# Changing a nanobody against a NIPSNAP family protein

The target is a NIPSNAP family protein from Leisingera: MLYDLRTYRCRPGTMRRQLDFYAEQGFDAQRRHLGEPLFYGSVETGDVNSYVHLWQYRDAADRQTRRAALYKDPDWLEYRTRGAAFGYQTEQHNTLLRPAAFWTPPHQD

The starting nanobody, numbered sequentially along its chain: DVQLVESGGGLVQPGGSLRLSCAASESSAFSSYVAWYRQGPGEQRELVAVIANNSETAYADSVKGRFTISRDNAKNMVYLLMSNLRPEDTAVYYCNRKKRNPWGQGTQVTVSS

Computed backbone of the complex, before any changes:
């Protein structure tokens, strides 16, 4: 299993607008290709103008295949184009994670 | 599935103005994001302007300061006011909510002397 923890920072005062925009214009497309995220939420303390989302893949090849398909989806490309025009996001980064050998993920559907 | 209908195009001289209209067949169509696109001869369709459900707007760099997108919630209309038009603005203009929605016929804008 491979996990992708993504953290996106927004200009102060725009995080709710970005999340509303994503929910309407981007989430269906991303979910269609990547499946359901394990978590999607805003930072409550610390860097409060940020939101995080966690995705699960079988391995790096699975991640590459699914993301390549996502970036060919017209709805996703449109979301990215409109998102760039609004300019809510200022930074983004991700961390690829492997589960510890002793850890068993919760049962999935 | 909501059909959007574009209107208001025409022939105009350089420096002129036009207002395009985007009408929905259903009043709920404009509770969401609406965008104007254009497609010039032999070109790909490109984003011109977008208006959010809270009326926040954004523009392509090529039209900033010349074009204004707006909405009239009472009439369920979205408009594109185009000012200081140039020959490079010649295109078929479309409004749409998402790319997967069917594109309308569009409205032709021709800027020529």
């Amino acid at each position: 299993m491979l996990y992708d923890l993504r953290t996106y920072r927004c200009r102060p005062g725009t995080m709710r607008r970005q999340l509303d925009f994503y929910a309407e214009q981007g989430f269906d497309a991303q979910r269609r290709h990547l499946g359901e995220p394990l978590f999607y939420g805003s930072v409550e303390t610390g860097d409060v103008n940020s939101y995080v989302h966690l995705w699960q893949y079988r391995d790096a090849a699975d991640r590459q295949t699914r993301r390549a398909a996502l970036y060919k989806d017209p709805d996703w490309l449109e979301y990215r184009t409109r998102g760039a025009a609004f300019g809510y996001q200022t930074e983004q980064h991700n961390t690829l994670l492997r589960p510890a050998a002793f850890w068993t993920p919760p049962h999935q559907d | 599935d909501v059909q959007l209908v574009e209107s208001g195009g025409g022939l105009v001289q350089p420096g002129g103005s036009l207002r395009l209209s985007c009408a929905a067949s259903e009043s709920s169509a404009f509770s969401s994001y609406v965008a104007w696109y254009r497609q010039g001869p032999g070109e790909q369709r490109e984003l011109v302007a977008v208006i959010a459900n809270n009326s926040e707007t954004a523009y392509a760099d090529s039209v900033k300061g010349r074009f204004t997108i707006s909405r009239d919630n009472a009439k369920n209309m979205v408009y594109l006011l185009m000012s200081n038009l140039r020959p490079e603005d010649t295109a078929v203009y479309y409004c749409n909510r998402k790319k997967r929605n069917p594109w309308g016929q569009g409205t032709q804008v021709t800027v020529s002397s």

All structures and outcomes here are computational predictions of the binding interface, not measurements.

## CDR1 and the CDR3 arginine

Is binding preserved, improved or reduced by A35W and R100Y together?

Prediction: greatly reduced. In the starting design, our incumbent, A35 of CDR1 only grazes target R82. R100 of CDR3 forms a salt bridge and a backbone hydrogen bond with target D75, though it also lies near the target's like-charged R32. The variant has no reliable modelled placement. Crowding by tryptophan or loss of the charge pair could each be responsible.

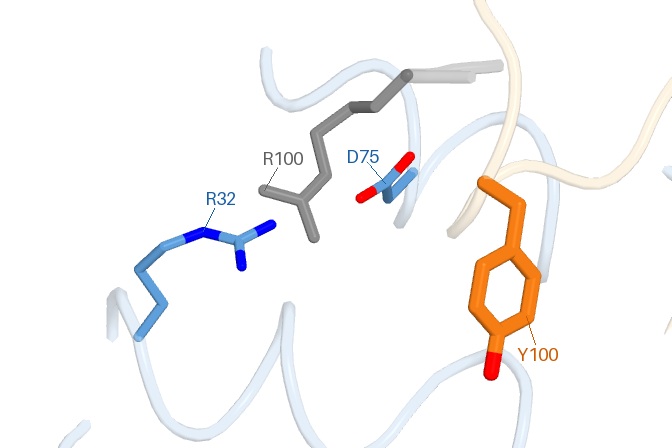
R100Y overlaid on the earlier pose near target R32 and D75, with the old side chain gray, the new one orange and target residues blue. Each close-up shows one of several predicted models, with close polar atoms joined by dashes; the discussion ignores those that don't recur across predictions.

Would S32Y tighten or loosen the grip on the target?

Prediction: loosen it. The binder's S32 hydrogen-bonds to E24, on a target helix. With tyrosine there, the docking becomes uncertain. The large ring probably cannot put its hydroxyl where the short serine did.

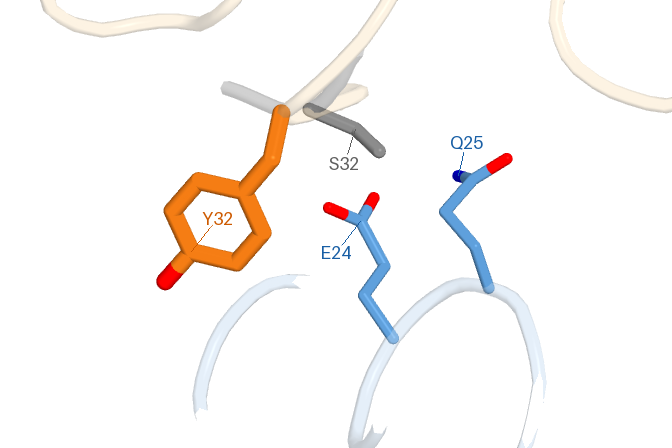
S32Y beside target E24 and Q25.

Is it true that Y33R would leave binding unaffected?

Prediction: no, binding would drop sharply. Y33 of CDR1 lies against target F21, E24, Q25 and F86, and the arginine variant finds no convincing pose. Pairing a positive charge with E24 sounds attractive, but a flexible, charged chain is probably a poor substitute for a ring beside phenylalanines.

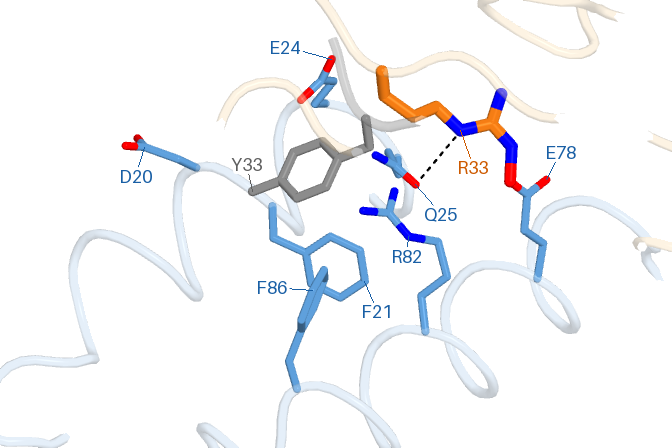
Y33R among target F21, E24, Q25 and F86.

What is the expected outcome of combining S32N with Y33R?

Prediction: probably much diminished binding. This replaces both the serine bonded to target E24 and the ring beside target F21 and F86, and the pose is again unresolved. Y33R alone already carries a large penalty, so all we learn about asparagine is that it offers no rescue.

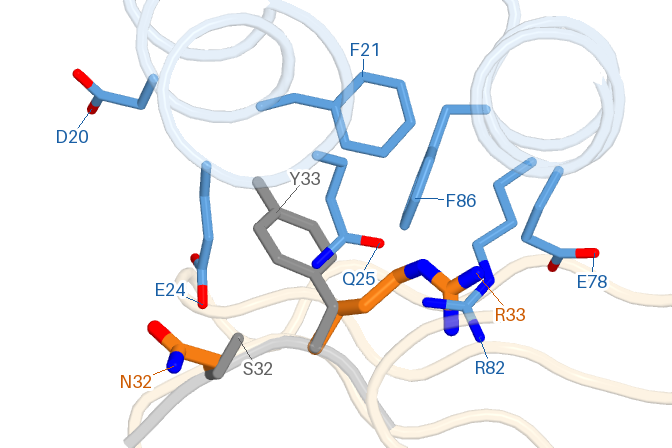
S32N and Y33R overlaid on the earlier pose, near target F21, E24, Q25 and F86.

Does Y33H strengthen the binder's hold?

Prediction: no, it gets weaker. Histidine keeps an aromatic ring, which may be why it costs less than arginine. But it is smaller and more polar than tyrosine, and likely covers target F21 and F86 less well. Its contacts cannot be modelled with confidence.

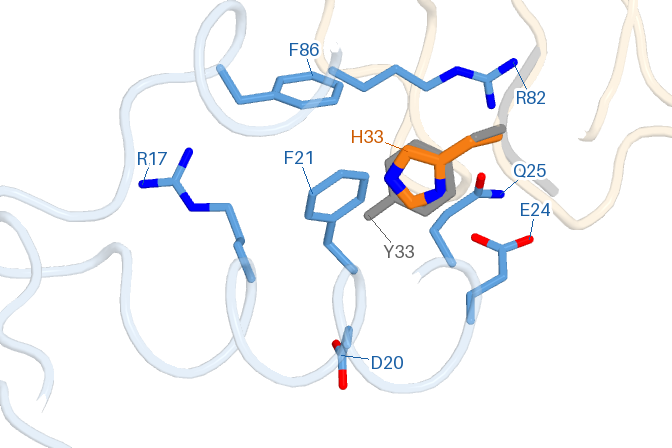
Y33H with target F21, E24, Q25 and F86.

## CDR2 beside target A85 and F86

Is binding preserved, improved or reduced by T57A?

Prediction: improved. Threonine and alanine at this CDR2 position both just brush target F86, and the binder's A52 stops packing against that ring. The contacts do not explain the gain. T57A is carried forward in the new incumbent.

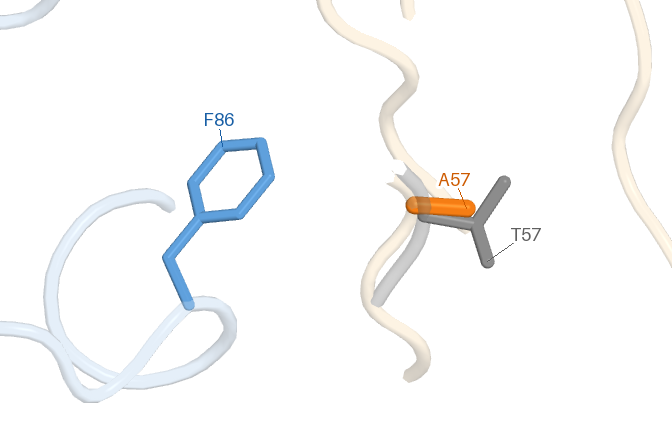
T57A near target F86.

Would A58G tighten or loosen the grip?

Prediction: tighten it considerably. The binder's A58 rests on target A85 and F86, whereas glycine hardly reaches them. In exchange, the backbone of neighbouring Y59 hydrogen-bonds to the backbone of A85, and binder V50 gains contact with target R82. Binder Y37 and E56 give up packing on target E78 and Y88, respectively.

Removing the methyl group plausibly lets CDR2 settle close enough to the helix for that backbone bond. A58G joins T57A in the incumbent.

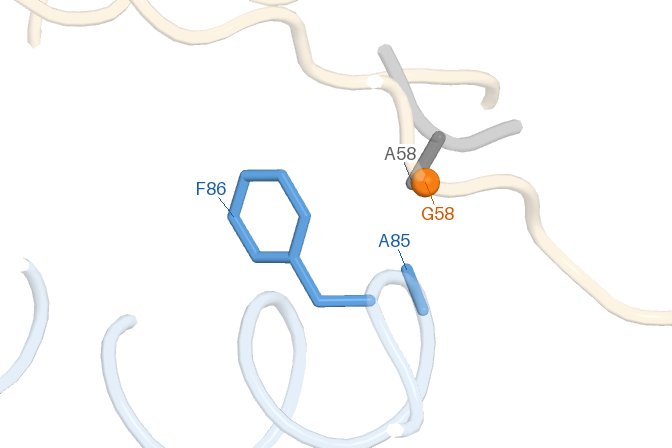
A58G beside target A85 and F86.

## Around the CDR loops

Is it true that A29I with E56Q would leave binding unaffected?

Prediction: yes, essentially unaffected. Position 29 in CDR1 has no consistent target contact as either residue. In CDR2, glutamine turns E56's salt bridge with target R17 into a hydrogen bond while still lying against it. The bond from binder S32 to target E24 also disappears. The negative charge looks dispensable, though the paired changes could mask each other. The incumbent stays.

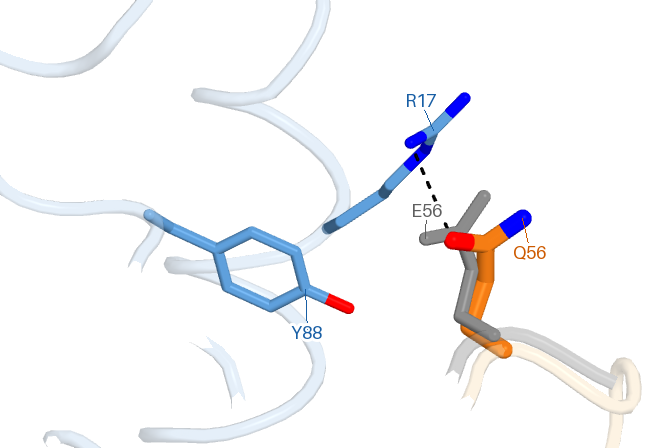
E56Q with target R17 and Y88.

What is the expected outcome of K99F?

Prediction: probably unchanged binding. Like the lysine, phenylalanine at this CDR3 position leans on target E78 and makes a backbone hydrogen bond to it, so neither contact seems to need the charge. Binder K98 picks up a salt bridge to E78, and E56 regains contact with target Y88, without a net benefit. The change is not kept.

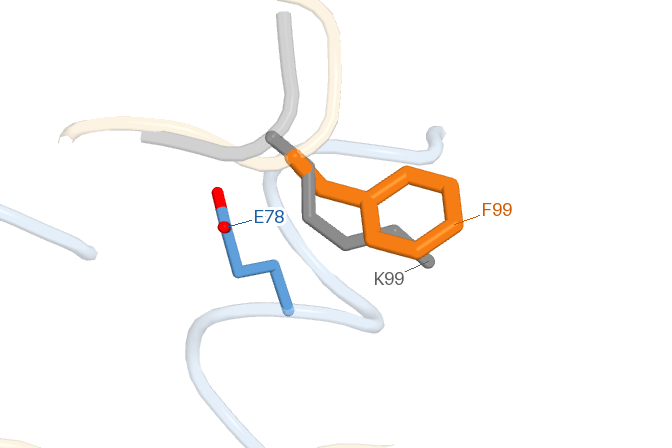
K99F against target E78.

Does Y59L strengthen the binder's hold?

Prediction: no, it stays roughly where it was. This CDR2 residue bonds to target A85 from backbone to backbone, which leucine does too. That likely explains why the ring is expendable. The incumbent keeps its tyrosine.

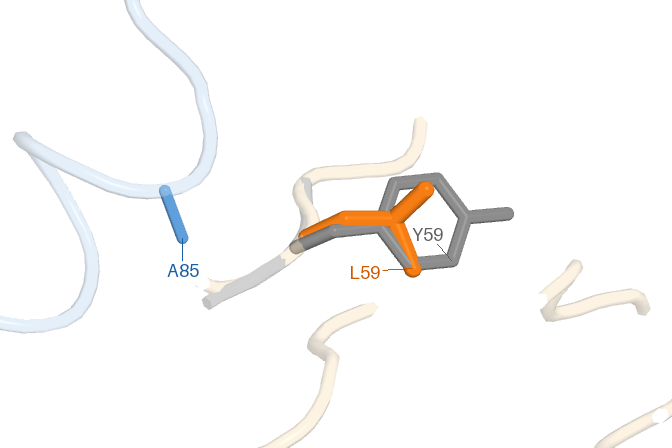
Y59L next to target A85.

## The surface around target F86 and E24

Is binding preserved, improved or reduced by V50Q?

Prediction: greatly reduced. V50 in CDR2 nestles against target R82 and F86, and with glutamine no dependable pose emerges. A longer side chain ending in a polar amide probably fits badly where a compact hydrocarbon sat.

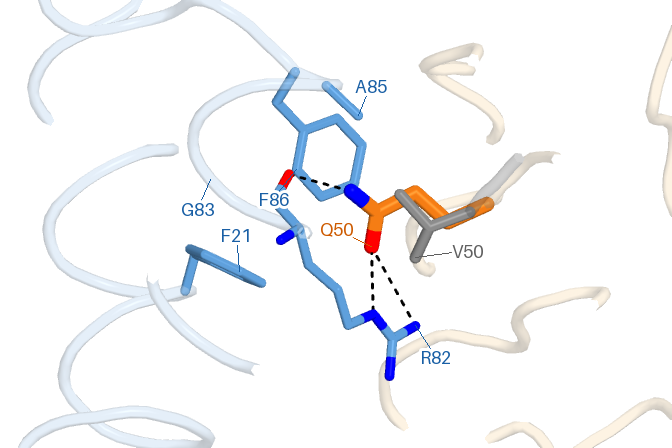
V50Q near target F21, R82, A85 and F86.

Would Y33F tighten or loosen the grip?

Prediction: loosen it. Phenylalanine keeps the tyrosine's packing against target F21, E24, Q25 and F86, and binder E56 gains contact with target Y88. Only the hydroxyl has been removed, so it appears to matter, although no lost hydrogen bond accounts for the decline.

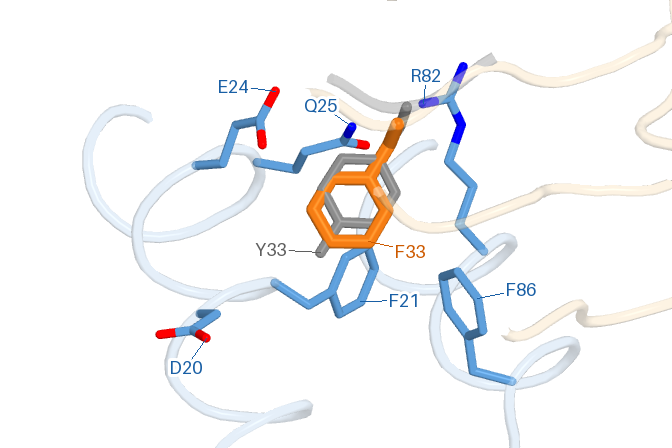
Y33F among target F21, E24, Q25 and F86.

Is it true that S32Y with Y33F would leave binding unaffected?

Prediction: no, binding would drop steeply. Binder F33 again keeps the ring's contacts, and E56 again reaches target Y88. Binder Y32 now rests against target E24 in place of serine's hydrogen bond. The pair fares worse than Y33F alone, supporting the idea that bulk is a poor trade for a short hydroxyl at 32.

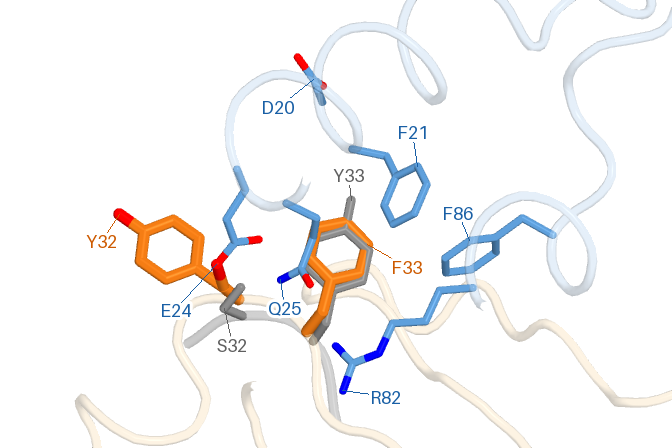
S32Y and Y33F near target F21, E24, Q25 and F86.

What is the expected outcome of V50Y?

Prediction: probably much diminished binding. Tyrosine might seem a natural partner for target R82 and F86, which the valine touches, yet the complex loses any well-defined arrangement. Together with V50Q, this suggests there is little room for anything longer than valine.

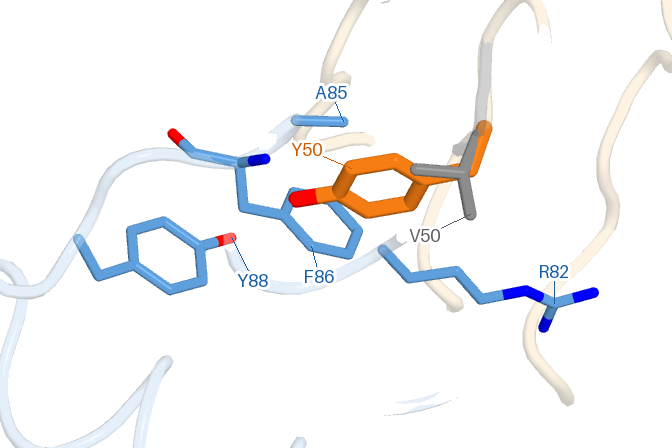
V50Y overlaid on the earlier pose, by target R82, A85, F86 and Y88.

## CDR1 and CDR3 along the target helices

Does S32D with K98N strengthen the binder's hold?

Prediction: no, it gets weaker. In CDR1, aspartate replaces the hydrogen bond to target E24 with a nearby like charge. In CDR3, K98 only skims target Q25, E78 and R82, and asparagine skims just R82. Binder E56 also picks up target Y88. Repulsion from E24 is the likelier cause, but neither change is tested alone.

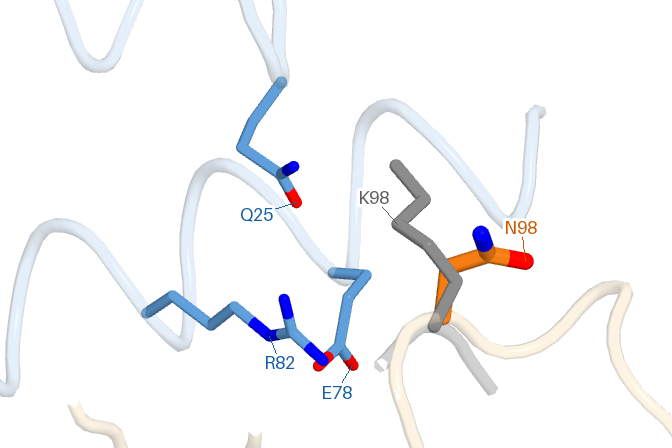
K98N near target Q25, E78 and R82.

Is binding preserved, improved or reduced by Y33G?

Prediction: greatly reduced. Glycine makes a backbone hydrogen bond to target E24, but the ring's packing on F21, E24, Q25 and F86 is gone. So are the bonds from binder S32 to E24 and from binder K99 to target E78. New contacts from binder Y37, A52 and R100, to target E78, F86 and D73 respectively, apparently cannot make up for the missing ring.

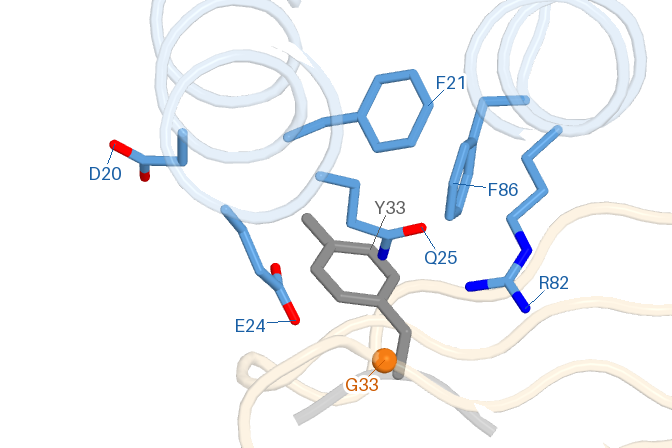
Y33G with target F21, E24, Q25 and F86.

Would G58F with R100E tighten or loosen the grip?

Prediction: loosen it substantially. Phenylalanine adds bulk where the binder's glycine sits just off target A85 and F86. Glutamate reverses the charge that formed a salt bridge with target D75. No trustworthy pose results, and either crowding or repulsion could be the reason.

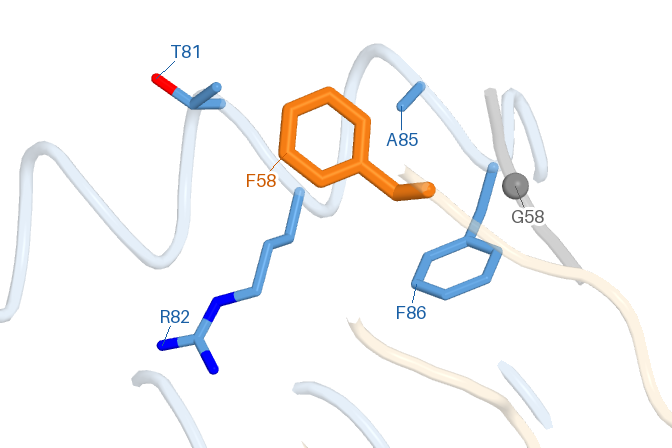
G58F beside target T81, R82, A85 and F86.

Is it true that K98W would leave binding unaffected?

Prediction: yes, essentially unaffected. Where the lysine made only glancing contact, tryptophan spreads over target Q25, D75, E78 and R82 and hydrogen-bonds to D75. Binder Y37 and E56 add packing on target E78 and Y88, while binder K99 loses its backbone bond to E78. That loss may offset the gains, a reminder that more contact need not mean a better design. The incumbent stays.

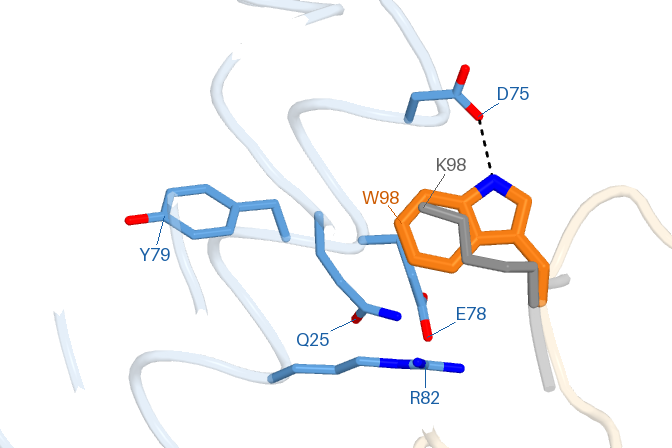
K98W among target Q25, D75, E78, Y79 and R82.

## The turn of CDR2

What is the expected outcome of A52G with N53P?

Prediction: probably improved binding. Binder position 52 only brushes target F86 before and after, and 53 has no lasting target contact. Binder E56 even loses its salt bridge with target R17. The contacts offer no explanation, though glycine and proline may together favor a useful loop shape. Neither can be credited alone, and both are carried forward.

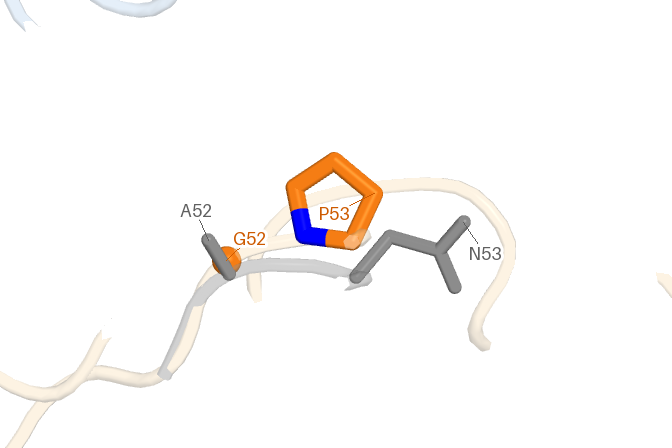
A52G and N53P, with no target residue close enough to be drawn.

## What this target wants

The best design carries A52G, N53P, T57A and A58G, all in CDR2. It has a confidently modelled interface and is predicted to bind far better than the start.

Its sequence: DVQLVESGGGLVQPGGSLRLSCAASESSAFSSYVAWYRQGPGEQRELVAVIGPNSEAGYADSVKGRFTISRDNAKNMVYLLMSNLRPEDTAVYYCNRKKRNPWGQGTQVTVSS

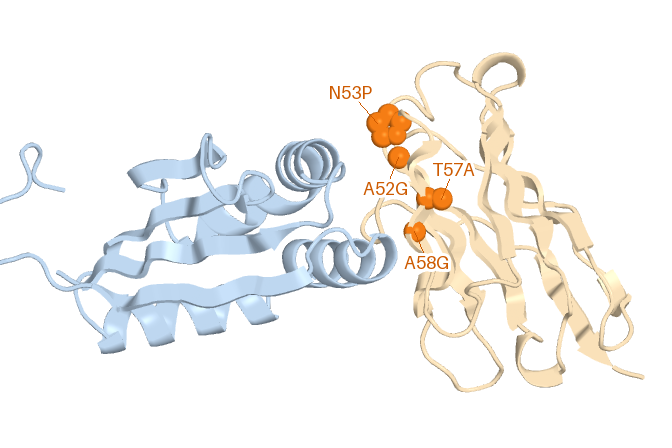
The final complex, with the target pale blue, the binder pale orange and side chains that differ from the start as orange spheres.

The predictions favor tyrosine at binder position 33, covering target F21, E24, Q25 and F86, with a short serine at 32 bonding to E24. They favor compact valine at 50 against target R82 and F86, and glycine at 58, which seems to let the backbone of 59 reach target A85. Alanine at 57 and the glycine–proline pair at 52 and 53 also help, for reasons the contacts leave open.

In the binder's framework, Y37 hydrogen-bonds to target E78 and R82, and L47 lies against target T81 and R82. In CDR3, R97 and K99 make backbone hydrogen bonds to R82 and E78, respectively. Y37, L47 and R97 are never varied, so their necessity is untested. R100 pairs with target D75 and looks worth keeping, though it is only replaced alongside other changes. Positions 56, 59, 98 and 99 each tolerate a substitution without a predicted gain.

The predictions argue against replacing Y33, even with phenylalanine, and against longer side chains at 50 or a ring at 32. With less certainty, they also discourage bulk at 35 or 58 and negative charges facing target E24 or D75.